The target is the tRNA-intron lyase from Pleistophoridae, possibly a single domain of it: MNHQKKLIRIKSYLTAAGYEISDGIKYGTDLLIYTHDKNKVHAKYACLAYDKQSYLSVVAVQRVVNGAGKILIFGDVKDDEVVFWRVERLSKRNEGDRMSGDNGG

The starting binder is a nanobody, numbered sequentially rather than by an antibody scheme: QVQLVESGGGLVQAGGSLRLSCAASGRTFSYLAVGWFRQAPGKEREFVAVVSPSGGSTDYAHSVKGRFTISRDNAKNTVYLQMNSLKPEDTAVYYCAVNVLPDYYGRYSYWGQGTQVTVSS

The two are predicted to dock like this:
Amino acid sequence: MNHQKKLIRIKSYLTAAGYEISDGIKYGTDLLIYTHDKNKVHAKYACLAYDKQSYLSVVAVQRVVNGAGKILIFGDVKDDEVVFWRVERLSKRNEGDRMSGDNGG
Amino acid sequence: QVQLVESGGGLVQAGGSLRLSCAASGRTFSYLAVGWFRQAPGKEREFVAVVSPSGGSTDYAHSVKGRFTISRDNAKNTVYLQMNSLKPEDTAVYYCAVNVLPDYYGRYSYWGQGTQVTVSS
Repeated sequence: MNHQKKLIRIKSYLTAAGYEISDGIKYGTDLLIYTHDKNKVHAKYACLAYDKQSYLSVVAVQRVVNGAGKILIFGDVKDDEVVFWRVERLSKRNEGDRMSGDNGG
Repeated sequence: QVQLVESGGGLVQAGGSLRLSCAASGRTFSYLAVGWFRQAPGKEREFVAVVSPSGGSTDYAHSVKGRFTISRDNAKNTVYLQMNSLKPEDTAVYYCAVNVLPDYYGRYSYWGQGTQVTVSS
């Protein structure tokens, strides 16, 4: 699935789940995700549609996103379903599950 | 997108046990954190327990730690709440809910209909 088609699916899923969204380009991401009215609150999450991004590009984006007090997440479409996971710092071993939902996929 | 059905509620004497189940539809259930919440009459809904997508991490409300255990079986798309040493104060409607984002301290978007638990003295 190409990046734009994947992004359309991710946006639709988030809207159906009750989130508001906007463009995330100033953070180097595809989306910003708001838990409430985006005119009244800051976005809590910044989202990249997964596209096999390089490690170094993800580290750079994570620094920008975390520096703005936001959580960086990935979105993807697996088996025709939208899924999300959180990026962890590499200094921790992957020991399976964190409560942030690292699925290693 | 996600439909949830709770079961296993009922009437039990204080000191007894119940096991609640939350059955889910959707192939992505194993990617979602699942929480149990409860609401007693005239009170606000309160957090009870949460389990991570893989089942490897859990957290509990202070009032239920040591008595309640949350677990999941992803092959069956089911999450459980084992409730031991039940007290009358545990009487409530119990709900399961999912958070569609990997931040289980965040918003829960889909909720079951609830199952009644009544603990008698």

None of these binders has been made or tested, so all structures and binding effects are predictions.

## Mutant 1: S52Y and L101I

With S52Y and L101I, predicted binding is greatly diminished. In the binder's CDR3 loop, L101 rests against target Y19, Y45 and F84, and isoleucine also reaches L14, I33 and I73. But the binder shifts, and its CDR2 residues 50, 52 and 57 all leave target M99. The added contacts do not make a better design, and either change could be responsible. The starting design remains the baseline.

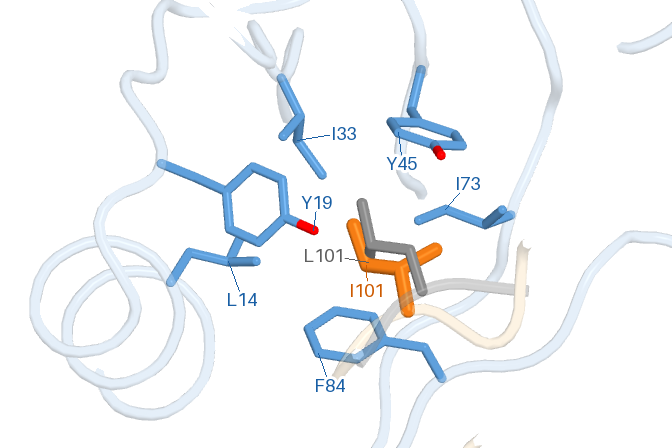
L101I among target L14, Y19, I33, Y45, I73 and F84, with the old side chain gray, the new one orange and target residues blue. Dashes in these pictures mark polar contacts in a single prediction; a bond that most other predictions lack is treated as absent in the text.

## Mutant 2: S54Y and Y110H

Applying S54Y and Y110H yields a binder predicted to be looser. Binder S54 hydrogen-bonds to target D97, and binder Y110 lies against target A17, but neither replacement finds a lasting partner. The pose moves, and binder S109 loses its hydrogen bond to the A17 backbone. Both changes are dropped.

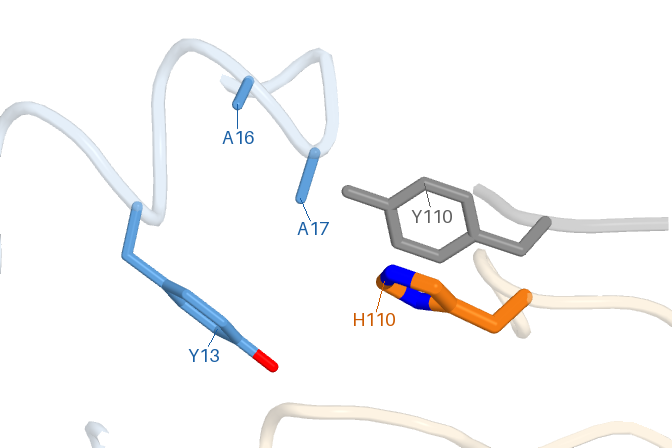
Y110H beside target Y13, A16 and A17.

## Mutant 3: G106L and R107V

The computed effect of G106L and R107V is a large drop in target engagement. Binder R107 normally hydrogen-bonds to the backbone of target G18 and T35, which a valine side chain cannot do. Binder G106 only grazes target K44 and Y45, though it may lend the loop useful flexibility. The mutant cannot be placed reliably, so these explanations are tentative, and the baseline stays.

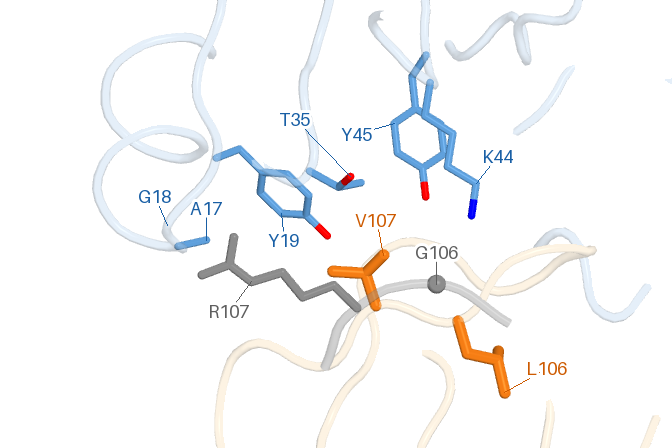
G106L and R107V laid onto the baseline pose, near target G18, Y19, T35, K44 and Y45.

## Mutant 4: Y104L and S109T

Here Y104L and S109T raise predicted binding. Binder residue 104 gives up its contact with target M99, while T109 still touches target A17 but lacks serine's hydrogen bond.

The benefit may come from the accompanying shift in pose. Binder Y31 now meets target K78, the backbone of binder Y105 hydrogen-bonds to target K44, and binder R107 bonds to the A17 backbone. Both changes enter the baseline.

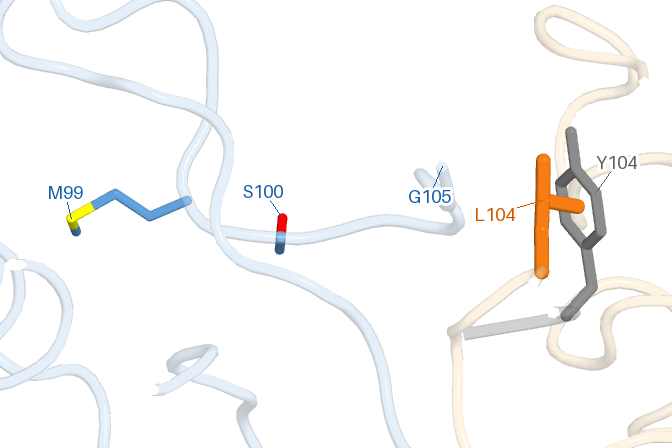
Y104L with target M99, S100 and G105.

## Mutant 5: S54D and P102G

In the presence of S54D and P102G, modelled binding appears enhanced. Binder S54 has no stable partner in this baseline, whereas aspartate touches target N103. Binder P102 sits against target I73, F84, W85 and R86, whereas glycine merely brushes R86.

Despite that loss, and a lost hydrogen bond from binder T28 to target E81, binder L101 gains contact with I73. Replacing a rigid proline may let its neighbor settle in, though the two changes are not tested separately. Both carry forward.

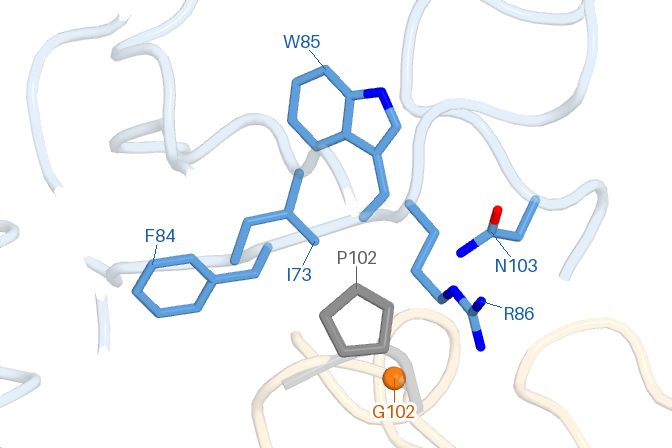
P102G with target I73, F84, W85, R86 and N103.

## Mutant 6: Y31L and Y105Q

Y31L and Y105Q give a binder expected to be much looser. In CDR1, Y31 lies against target K78, V83, W85 and G101, and hydrogen-bonds to K78 and the G101 backbone. Leucine, with neither ring nor hydroxyl, keeps only V83. Binder Q105 preserves the backbone bond to target K44, so position 31 is the likelier cause. Neither change is kept.

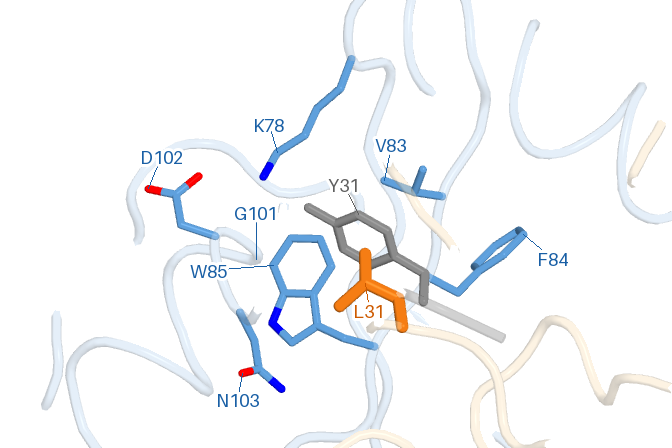
Y31L with target K78, V83, W85 and G101.

## Mutant 7: Y31F and V100Y

With Y31F and V100Y, predicted engagement falls far below the baseline, which stays in place. Phenylalanine lacks the hydroxyl that binder Y31 can offer to target K78 and G101. Tyrosine may also be too bulky where binder V100 meets target Y13 on a helix. No dependable pose emerges to distinguish these possibilities.

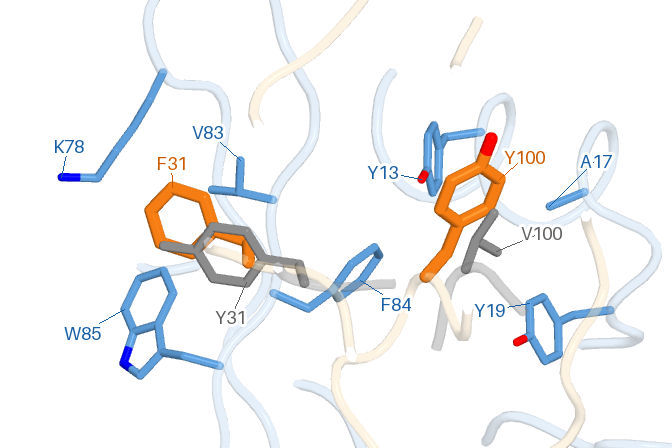
Y31F and V100Y with target Y13, A17, Y19, K78, V83 and W85.

## Mutant 8: L101S and Y105V

L101S and Y105V sharply lower predicted binding and are discarded. Binder L101 occupies a hydrophobic patch formed by target Y19, I33, Y45, I73 and F84, a poor match for small, polar serine. Binder Y105 bonds to target K44 through its backbone, which valine could in principle also do. The mutant's position is too uncertain to show which contacts survive.

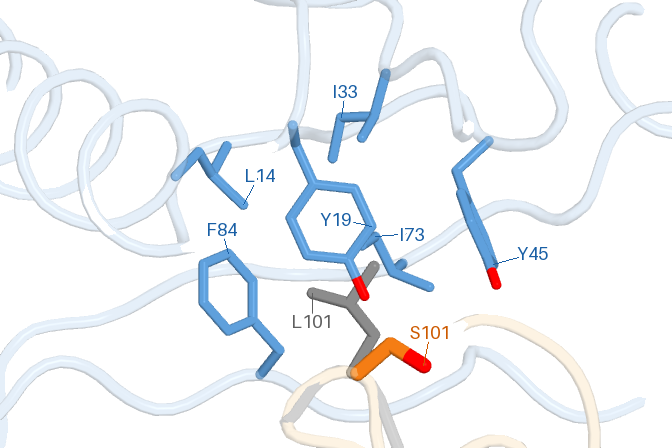
L101S laid onto the baseline pose, among target L14, Y19, I33, Y45, I73 and F84.

## Mutant 9: Y105E and Y110E

With Y105E and Y110E present, computed binding appears much weaker. Glutamate might seem a natural partner for target K44, but binder E105 hardly reaches it and loses the backbone hydrogen bond. Binder E110 gives up tyrosine's light touch on target Y13 and A17. The pose shifts too, separating binder T28 from target V83 and binder Y31 from target W85. The baseline holds.

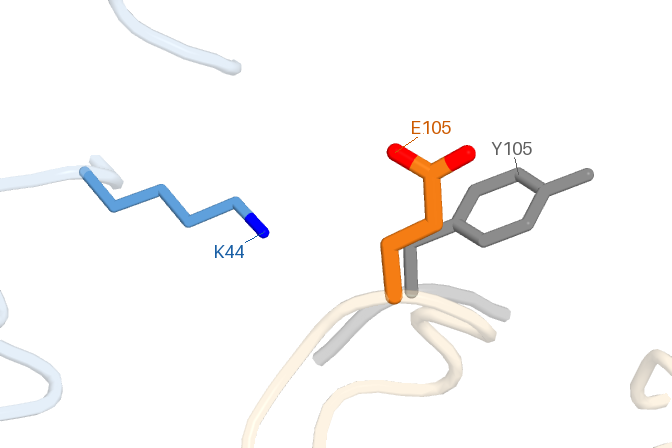
Y105E beside target K44.

## Mutant 10: Y31T and D103S

Y31T and D103S yield a far looser binder in the prediction. Binder D103 forms salt bridges with target K44 and R86 and a hydrogen bond with Y45, while uncharged serine only skims Y45. Binder T31 retains just target V83, and the pose moves. Both loops lose polar contacts, so either change could explain the drop, and neither is kept.

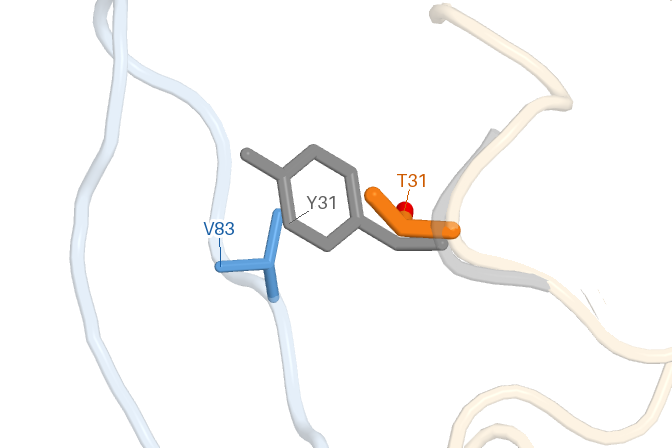
Y31T beside target V83, with the old binder laid onto the new pose.

## Mutant 11: T28F and V100W

The predicted effect of T28F and V100W is a steep reduction in engagement. Binder F28 keeps threonine's contacts with target E81 and V83 and adds K78 and D79. Binder W100 stays against target Y13 and gains a hydrogen bond to it. These contacts do not explain the result. The baseline keeps its smaller residues.

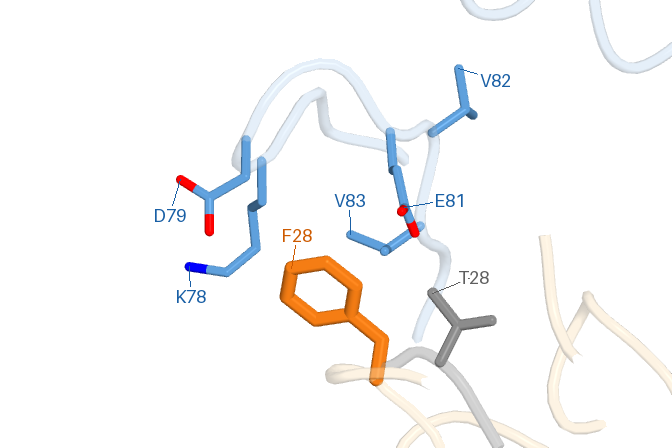
T28F with target K78, D79, E81, V82 and V83.

## Mutant 12: Y105D and G106E

Here Y105D and G106E lower modelled binding. Where glycine made only glancing contact, binder E106 touches target T35 and forms a salt bridge with K44. However, binder D105 loses the backbone bond to K44, and binder L101 slips off target I73. The new charge pair apparently does not repay such losses, and the baseline is unchanged.

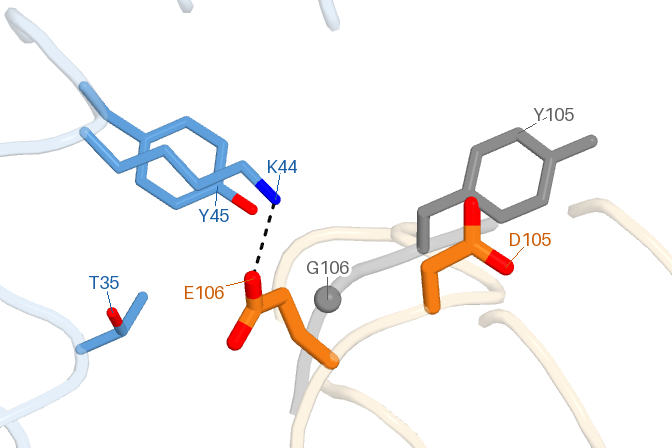
Y105D and G106E with target T35, K44 and Y45.

## Mutant 13: S30E and T109S

With S30E and T109S, predicted binding is enhanced. Restoring serine at binder position 109 trades a contact with target Y19 for contact with A17 and a hydrogen bond to its backbone. Nearby, binder R107 exchanges its bond to target G18 for one to Y19.

Binder S30 only brushes target N103 and G105, while E30 hydrogen-bonds to N103 through its own backbone. It also brings a negative charge close to target D102, so glutamate is not clearly helpful in itself. Both changes join the baseline.

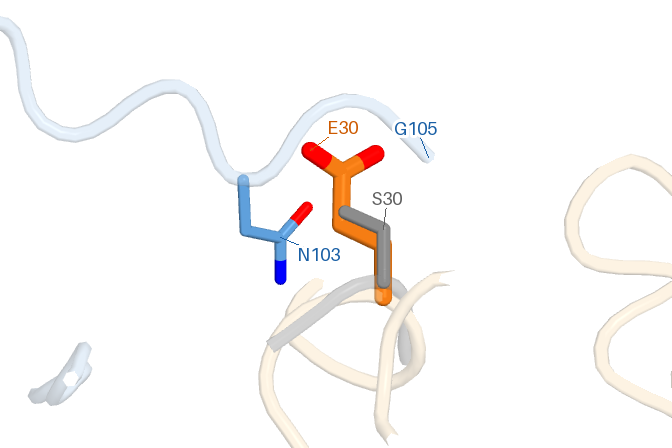
S30E beside target N103 and G105.

## Mutant 14: R27M and P53Y

Applying R27M and P53Y gives a binder predicted to be much looser. Binder R27 forms a salt bridge with target E81 and hydrogen-bonds to the D79 backbone. Neutral methionine only grazes target Y13 and E81, suggesting that this acidic spot suits a positive charge. Binder Y53 loses proline's faint contact with target N103 and finds no stable substitute. Both changes are set aside.

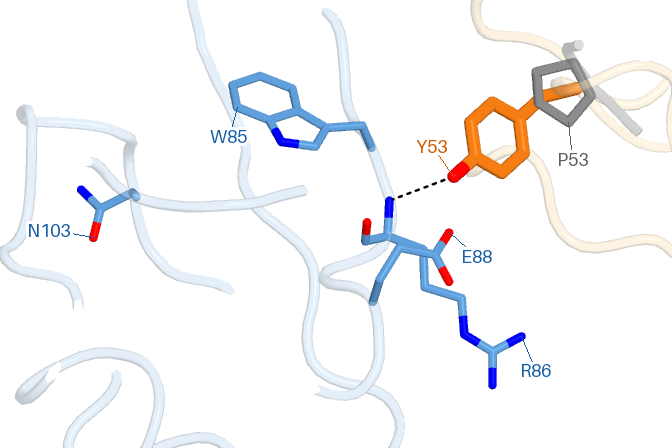
P53Y with target W85, R86, E88 and N103.

## Mutant 15: P53Y and S109R

With P53Y and S109R, computed engagement is greatly reduced, and the baseline stands. This time binder Y53 reaches target R89, and binder R109 bonds to the backbone of target A16 as well as A17. Yet binder R107 loses its hold on target G18 and Y19. The new arginine may disturb it, although P53Y, shared with the previous mutant, could also be at fault.

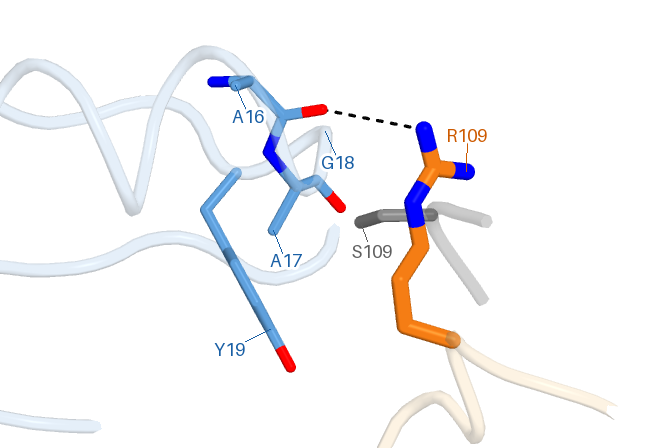
S109R with target A16, A17, G18 and Y19.

## Mutant 16: Y31R and D103E

Y31R and D103E strongly lower predicted binding. Binder R31 keeps target V83 but loses K78, W85 and G101. Binder E103 retains the salt bridge to target R86, but not the one to K44 or the hydrogen bond to Y45. Binder Y105 also lets go of K44. Side-chain length may therefore matter alongside charge at 103. Neither change is kept.

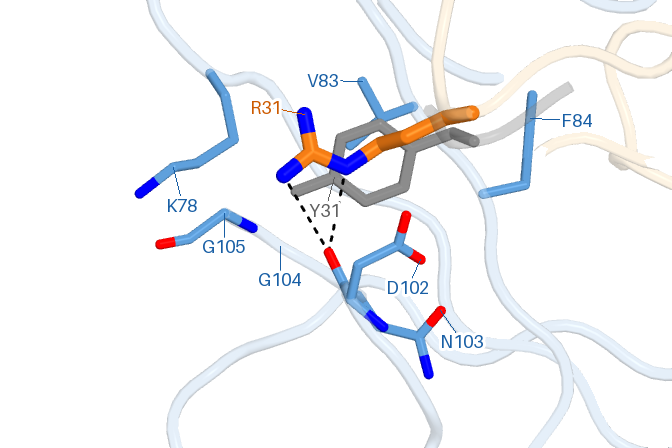
Y31R with target K78, V83, F84, D102 and N103.

## What this target wants

The best design is mutant 13, predicted to bind far better than the start. It carries S30E, S54D, P102G and Y104L, with position 109 back at serine: QVQLVESGGGLVQAGGSLRLSCAASGRTFEYLAVGWFRQAPGKEREFVAVVSPDGGSTDYAHSVKGRFTISRDNAKNTVYLQMNSLKPEDTAVYYCAVNVLGDLYGRYSYWGQGTQVTVSS

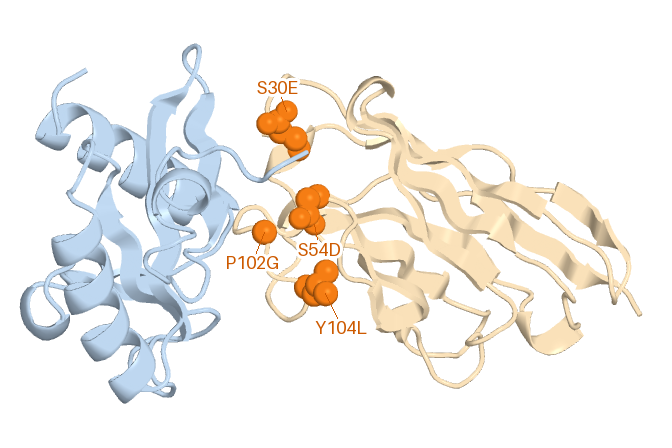
The final complex, with the target pale blue, the binder pale orange and side chains that differ from the start shown as orange spheres.

The predictions favor an interface carried by CDR1 and CDR3, though every mutant pairs two changes, so preferences at single positions are inferred. In CDR1, they favor positively charged R27 beside target D79 and E81, small T28 against target V83, and tyrosine at 31, whose ring and hydroxyl suit target V83, W85, K78 and G101.

In CDR3, they favor compact V100 against target Y13, leucine at 101 in the hydrophobic patch, and short, acidic D103 between target K44 and R86. Binder Y105 adds a backbone bond to K44, while binder R107 and S109 hydrogen-bond around target A17, Y19 and T35. Glycine at 102 and leucine at 104 belong to improved designs despite giving up contacts.

The predictions argue against replacing binder Y31, L101 or D103, removing the arginines at 27 and 107, and putting acidic residues at 105. Larger aromatics at binder positions 28, 52, 53, 54 and 100 appear only in poorer mutants. A new contact is best judged by what happens to the rest of the interface.